Nanobody replacements against a Dictyostelium PH domain

Target, the PH domain of the Dictyostelium discoideum PH and Rap-GAP domain-containing protein DDB_G0271806: HVYLEGELGKKKEGKGWKVRWMKLLEHSLVYYKSSKDKEPLGIVNLNECQDCEVNKESSNKFVVVHSSNRYYFKTNTKQELTQWVKSVKSRIP

Starting nanobody (VHH): QVQLVESGGGLVQPGGSLRLSCAASGFTLSSYNMGWFRQDPGKEREFVAALYSVDGITAYADSVKGRFTISRDNAKNTLYLQMNNPKPEDTAVYYCARGSPGDLISKPGVPDYWGQGTQVTVSS

The two are predicted to dock like this:
Amino acid sequence: HVYLEGELGKKKEGKGWKVRWMKLLEHSLVYYKSSKDKEPLGIVNLNECQDCEVNKESSNKFVVVHSSNRYYFKTNTKQELTQWVKSVKSRIP
Amino acid sequence: QVQLVESGGGLVQPGGSLRLSCAASGFTLSSYNMGWFRQDPGKEREFVAALYSVDGITAYADSVKGRFTISRDNAKNTLYLQMNNPKPEDTAVYYCARGSPGDLISKPGVPDYWGQGTQVTVSS
Repeated sequence: HVYLEGELGKKKEGKGWKVRWMKLLEHSLVYYKSSKDKEPLGIVNLNECQDCEVNKESSNKFVVVHSSNRYYFKTNTKQELTQWVKSVKSRIP
Repeated sequence: QVQLVESGGGLVQPGGSLRLSCAASGFTLSSYNMGWFRQDPGKEREFVAALYSVDGITAYADSVKGRFTISRDNAKNTLYLQMNNPKPEDTAVYYCARGSPGDLISKPGVPDYWGQGTQVTVSS
């Protein structure tokens, strides 16, 4: 079951932002190069995450805190930001 | 002791179907990322399909999308590859593989255990 999907900016290691197609599943956040791609570029196991937080120093950005990494995302609107943070947070145990 | 044993290979006609099985022992199959690969003589093994432990996420090589389906039966600790509408180009030895946690099984060097392989021959 896909709880939420859509386009987000995802920070590539270091400095760059890339557009990704994101899917929120029951226990994972999966990202793809585009909505047409079936091979994931990466899988974030939410059972291994601690939190999902709004970045108060940057507008429309949030972070998913994983035990071994921090995943940074950005949205086009505050409404999308609120929706994504709430939805992802609800899937973190 | 980790062991993967493939079966179900054989001769199949184009447009038919065949199901490969991979019986796993020594570990719980659903806790690991699993994949199918195939190999022609003299060539490198090529990724076919993956089934990831978290959320049962699947991925397929472009050459098999829409025709092959990866699945598992947790009670039997067995991985499957359903091959529908096979083509002569699908002729190969098919291998079951277990991947390291935390990475895409399609990446080189990620599988840590392999089965012995099962031959699939699609008649032309």

The site comprised target strand residues Ser28, Val30, Leu41 to Ile43 and Asn45, plus loop residues Leu25 to His27 and Lys36 to Pro40. The binder approached it with CDR2 and CDR3. Numbering is sequential along each chain and follows no antibody scheme. Nothing was measured in a lab: every structure and every effect came from a computational prediction.

1. The first candidate had aspartate in place of Lys107 in the binder's CDR3, which was predicted to diminish binding. Neither side chain made steady contact with the target, so direct contacts did not explain the loss.

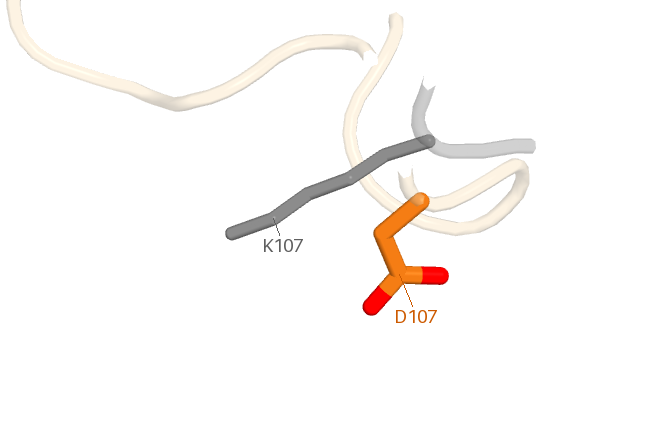
Aspartate in place of Lys107, with the old side chain gray and the new one orange; target residues, blue in these close-ups, are too distant to appear here. The close-ups each come from a single predicted structure, whose polar contacts are dashed; the text goes by what most predictions agree on, which may be fewer bonds.

2. Tyrosine in place of Asp55 in the binder's CDR2 was strongly disfavored by the calculation. The aspartate had rested against target Leu25 and His27, hydrogen bonding to the backbone of His27 and Ser28 and to the Ser28 side chain. With tyrosine, the complex could not be modelled reliably. A compact carboxylate can accept several hydrogen bonds at once, which a long aromatic side chain probably could not reproduce.

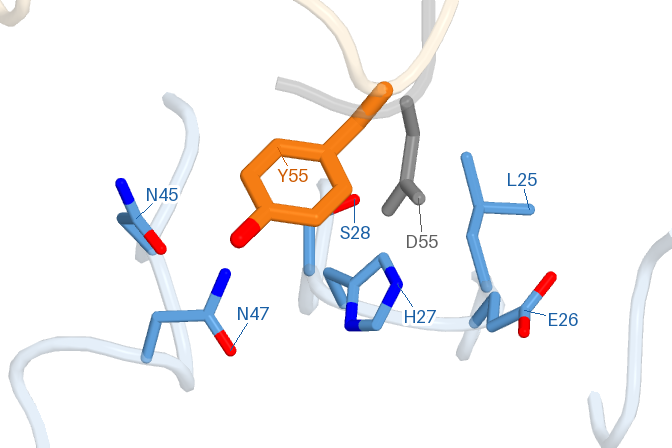
Tyrosine in place of Asp55, overlaid on the earlier pose near target Leu25, His27 and Ser28.

3. With threonine in place of Ile57 in the binder's CDR2, predicted affinity was much lower. Isoleucine had lain against target Leu25 and Ile43, whereas the variant found no dependable placement. Threonine is also branched but is smaller and polar, so this patch seemed to need a larger hydrophobic partner.

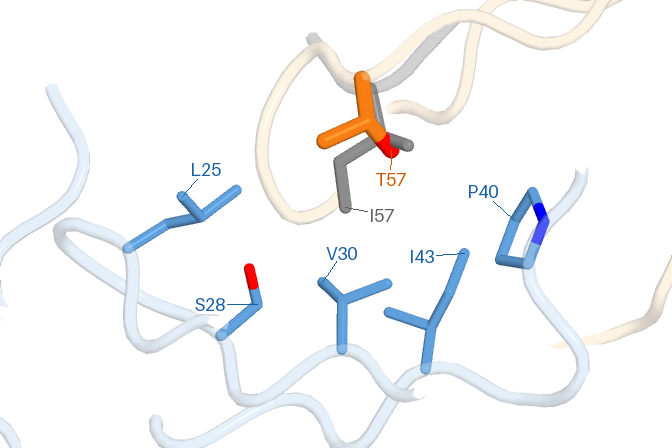
Threonine in place of Ile57, overlaid on the earlier pose near target Leu25, Val30 and Ile43.

4. Tryptophan in place of Asp55 and asparagine in place of Ala59, both in the binder's CDR2, had a strongly negative predicted effect. No trustworthy complex remained to compare with the aspartate's hydrogen bonds or the alanine's contact with target Glu39. Losing the carboxylate was a plausible cause, but this candidate could not separate the two replacements.

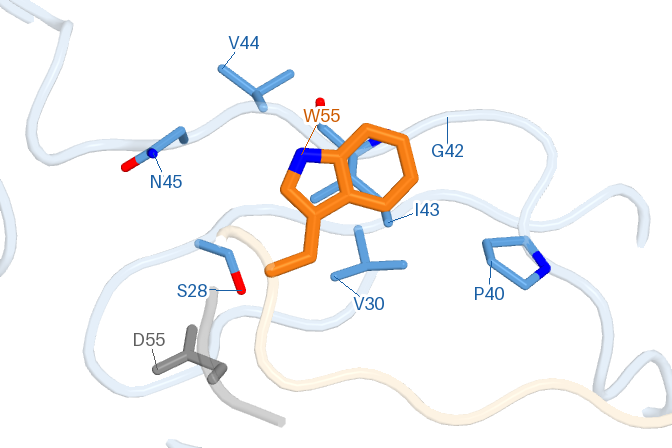
Tryptophan in place of Asp55, overlaid on the earlier pose near target Ser28, Ile43 and Asn45.

5. Isoleucine in place of Tyr52, leucine in place of Asp55 and methionine in place of Ile57 were together predicted to impair binding severely. These binder CDR2 residues had covered target Leu25, His27 and Ile43, and without them the docking became uncertain. Leucine is close to aspartate in shape but has no side-chain hydrogen bonding, although the blame could not be assigned to any one change.

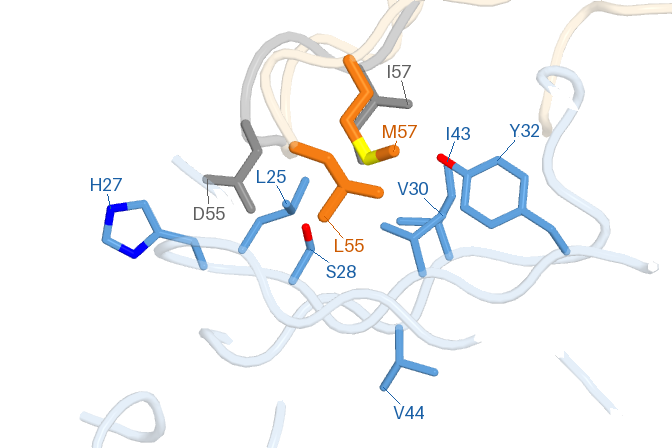
Leucine in place of Asp55 and methionine in place of Ile57, overlaid on the earlier pose near target Leu25, His27, Ser28 and Ile43.

6. Asparagine in place of the binder's Ala59, this time alone, gave lower predicted affinity. Alanine had sat against target Glu39, while asparagine only grazed Glu39 and Pro40, suggesting that the larger polar group fitted less well. The loss was milder than in candidate 4, so the tryptophan had probably added to the damage there.

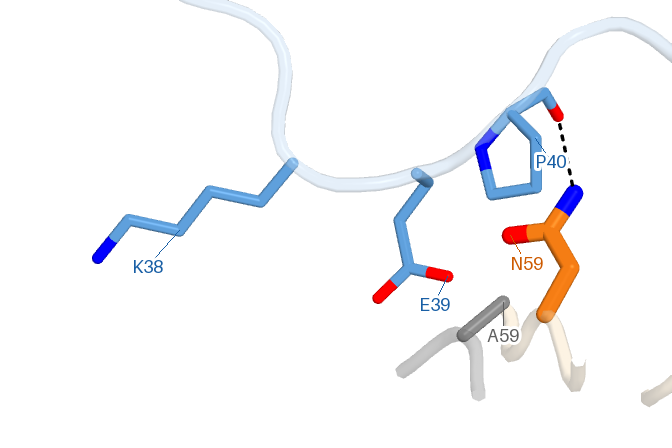
Asparagine in place of Ala59, beside target Lys38, Glu39 and Pro40.

7. Isoleucine in place of Val54 in the binder's CDR2, with arginine in place of Ser106 in CDR3, was predicted to boost binding, and this became the running best. Isoleucine kept valine's contacts with target His27, Ser28 and Asn45. Where serine had hydrogen bonded to target Glu39, arginine formed a salt bridge with it, lay against Glu39 and Leu41, and hydrogen bonded to the Pro40 backbone. Binder Asp55 also reached target Glu26. Either replacement could have supplied the gain.

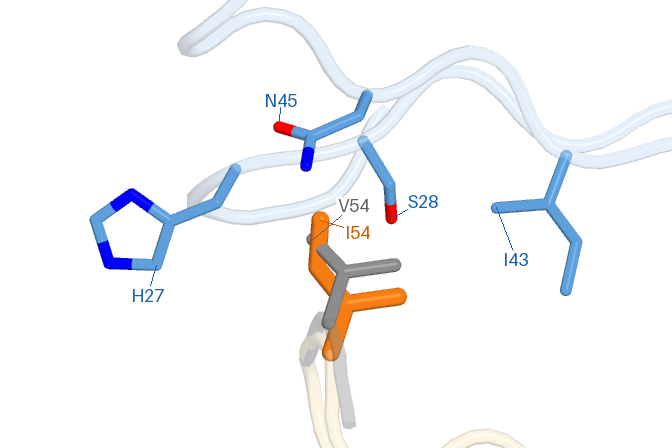
Isoleucine in place of Val54, beside target His27, Ser28, Ile43 and Asn45.

8. Putting valine back in place of the binder's Ile54 was disfavored by the calculation. Both touched the same target residues, but binder Asp55, Ile57 and Ala59 lost their contacts with target Glu26, Val30 and Glu39, respectively. New polar bonds to Glu39 from the binder's Tyr60 backbone and Lys65 did not compensate. Isoleucine therefore contributed in its own right, perhaps because its extra carbon seated CDR2 more snugly.

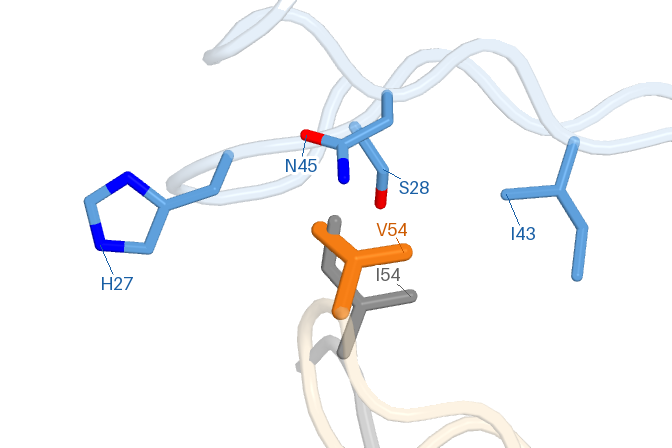
Valine in place of Ile54, beside target His27, Ser28, Ile43 and Asn45.

9. Arginine in place of Thr58 in the binder's CDR2 left predicted affinity about the same, and was not kept. Threonine had only brushed target Lys38 and Pro40, and arginine brushed just Lys38, consistent with a position at the rim of the interface.

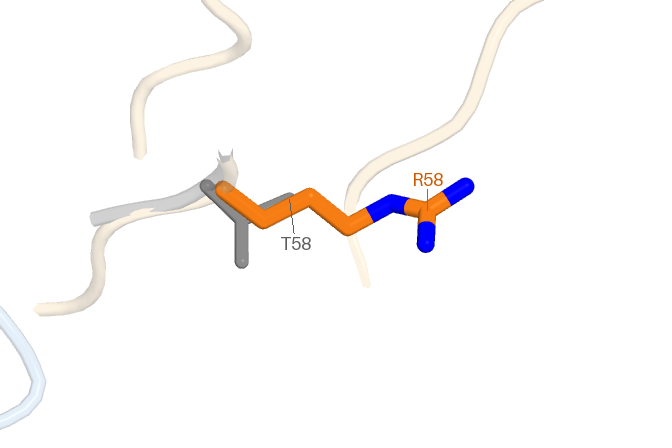
Arginine in place of Thr58, with no target residue close enough to be drawn.

10. For asparagine in place of Ser31 in the binder's CDR1, the predicted effect was neutral. Neither small polar residue engaged the target steadily, and the running best stayed as it was.

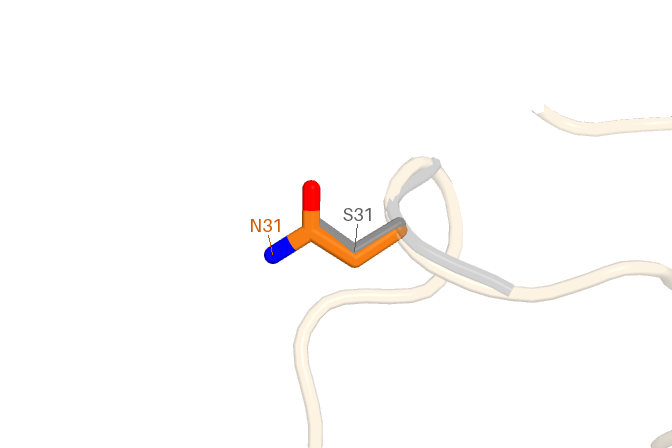
Asparagine in place of Ser31, with no target residue near enough to show.

11. This candidate combined asparagine in place of Ser31, aspartate in place of Gly56 and arginine in place of Thr58 in the binder. It was predicted to improve binding, and all three were carried forward. Positions 31 and 56 had no steady target contact before or after, and Arg58 merely skimmed target Lys38. Elsewhere, binder Lys65 gained a hydrogen bond to the target Lys36 backbone, and binder Ala59 left Glu39. Asp56 might have altered the shape of CDR2, but it was never tested alone, and the gain could have required the combination.

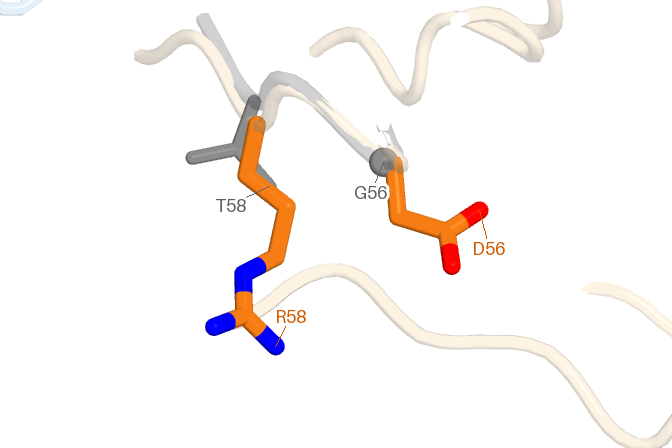
Arginine in place of Thr58 and aspartate in place of Gly56, with no target residue close enough to appear.

12. Threonine in place of the binder's Asp55 made predicted affinity far lower. The aspartate had been nestled against target Leu25, Glu26 and His27, bonding to both backbone and side chains of His27 and Ser28. Even this small polar substitute yielded no convincing complex, so bulk alone could not account for the losses at this position. The carboxylate itself appeared to matter.

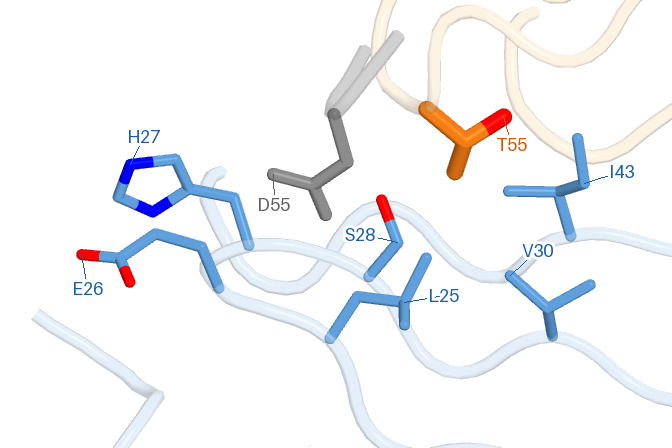
Threonine in place of Asp55, beside target Leu25, Glu26, His27 and Ser28.

13. The predicted effect of serine in place of Leu104 in the binder's CDR3 was negative. Hydrophobic contact with target Leu41 and Ile43 gave way to a hydrogen bond with the Leu41 backbone, and the nanobody shifted. Binder Tyr52, Ser53 and Ile57 picked up target Gly42, Asn45 and Pro40, respectively, while binder Phe47, Ile54 and Asp55 lost Glu39, Ser28 and Glu26. The leucine's nonpolar bulk had probably helped hold the original orientation.

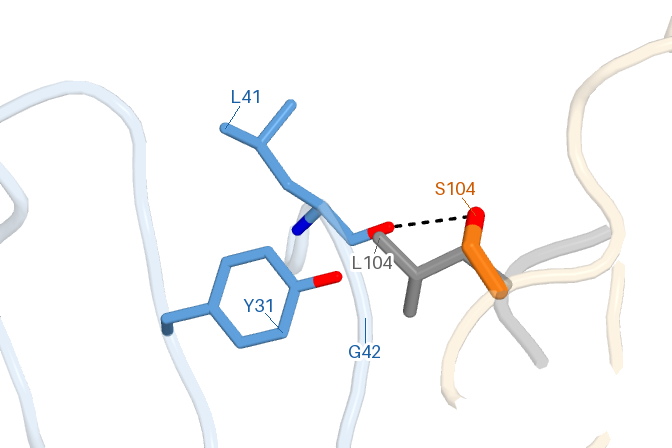
Serine in place of Leu104, with the old binder overlaid on the new pose near target Tyr31, Leu41 and Gly42.

14. Restoring serine in place of the binder's Arg106 was favored by the calculation and gave a new running best. By this stage the arginine still leaned on target Glu39 and Leu41 but no longer showed its salt bridge, whereas serine recovered the hydrogen bond to Glu39. In this background, a short hydroxyl apparently served better than a long, flexible cation. That also pointed to Ile54 as the likelier source of the gain in candidate 7.

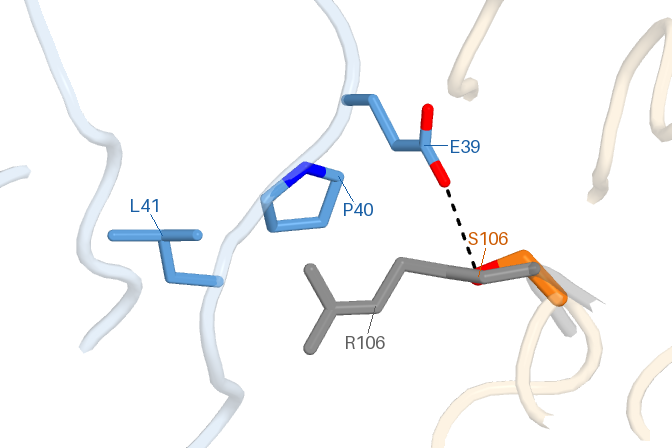
Serine in place of Arg106, beside target Glu39, Pro40 and Leu41.

15. Threonine in place of Ala59, phenylalanine in place of Leu104 and histidine in place of Ser106 were jointly predicted to diminish binding sharply. In the binder, Ala59 had touched target Pro40, Leu104 had covered Pro40 through Ile43, and Ser106 had bonded to Glu39. The variant had no reliable placement. Enlarging all three may have crowded this stretch, though their separate effects were unknown.

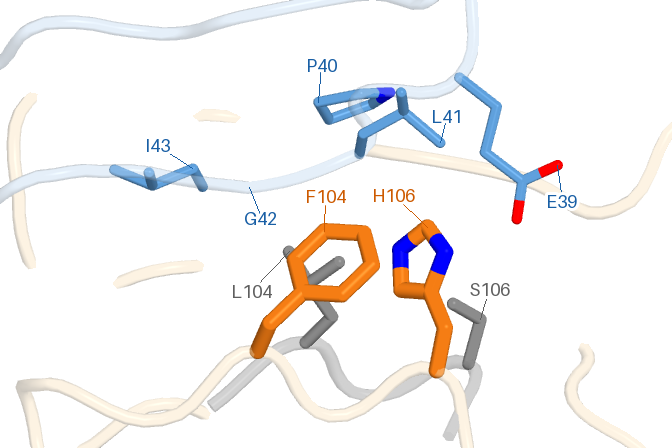
Phenylalanine in place of Leu104 and histidine in place of Ser106, near target Glu39 through Ile43.

16. The calculation heavily disfavored arginine in place of Asp55 together with tyrosine in place of Leu104. These binder residues had held target Leu25 to Ser28 and Pro40 to Ile43, respectively, and no credible complex emerged without them. Reversing the charge at 55 could have been enough, given the earlier results, so little could be concluded about the tyrosine.

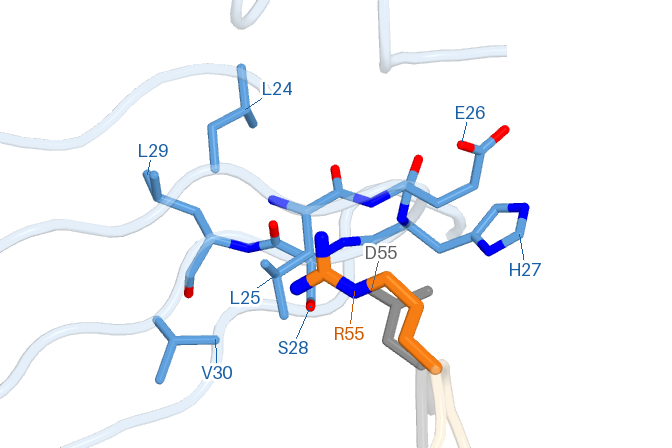
Arginine in place of Asp55, overlaid on the earlier pose near target Leu25, Glu26, His27 and Ser28.

The best design overall was candidate 14, which differed from the start by Asn31, Ile54, Asp56 and Arg58. Its interface was modelled with confidence, and its predicted affinity was far higher than that of the starting nanobody.

Final sequence: QVQLVESGGGLVQPGGSLRLSCAASGFTLSNYNMGWFRQDPGKEREFVAALYSIDDIRAYADSVKGRFTISRDNAKNTLYLQMNNPKPEDTAVYYCARGSPGDLISKPGVPDYWGQGTQVTVSS

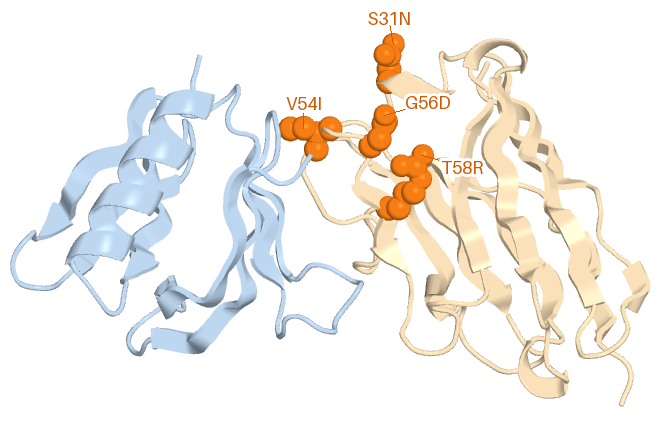
The whole final complex, with the target pale blue, the binder pale orange and the side chains that differ from the start as orange spheres.

For this target, the predictions favored an aspartate at binder position 55 to hydrogen bond with target His27 and Ser28, supported by aliphatic side chains: Ile54 against His27, Ser28 and Asn45, Ile57 against Leu25, Val30 and Ile43, and Leu104 across Pro40 to Ile43. Binder Tyr52 also covered Ile43, though it was never varied alone. Near target Glu39 and Pro40, small residues were preferred, with alanine at binder position 59 and a hydrogen-bonding serine at 106. Binder framework residues Phe47, Tyr60 and Lys65 added contacts along the target's Lys36 to Glu39 loop, and Asn31, Asp56 and Arg58 were favored as a set.

The changes to avoid, by these predictions, were replacing Asp55, putting small polar residues at 57 or 104, shortening Ile54, using asparagine at 59 or aspartate at 107, and enlarging 59, 104 and 106 together.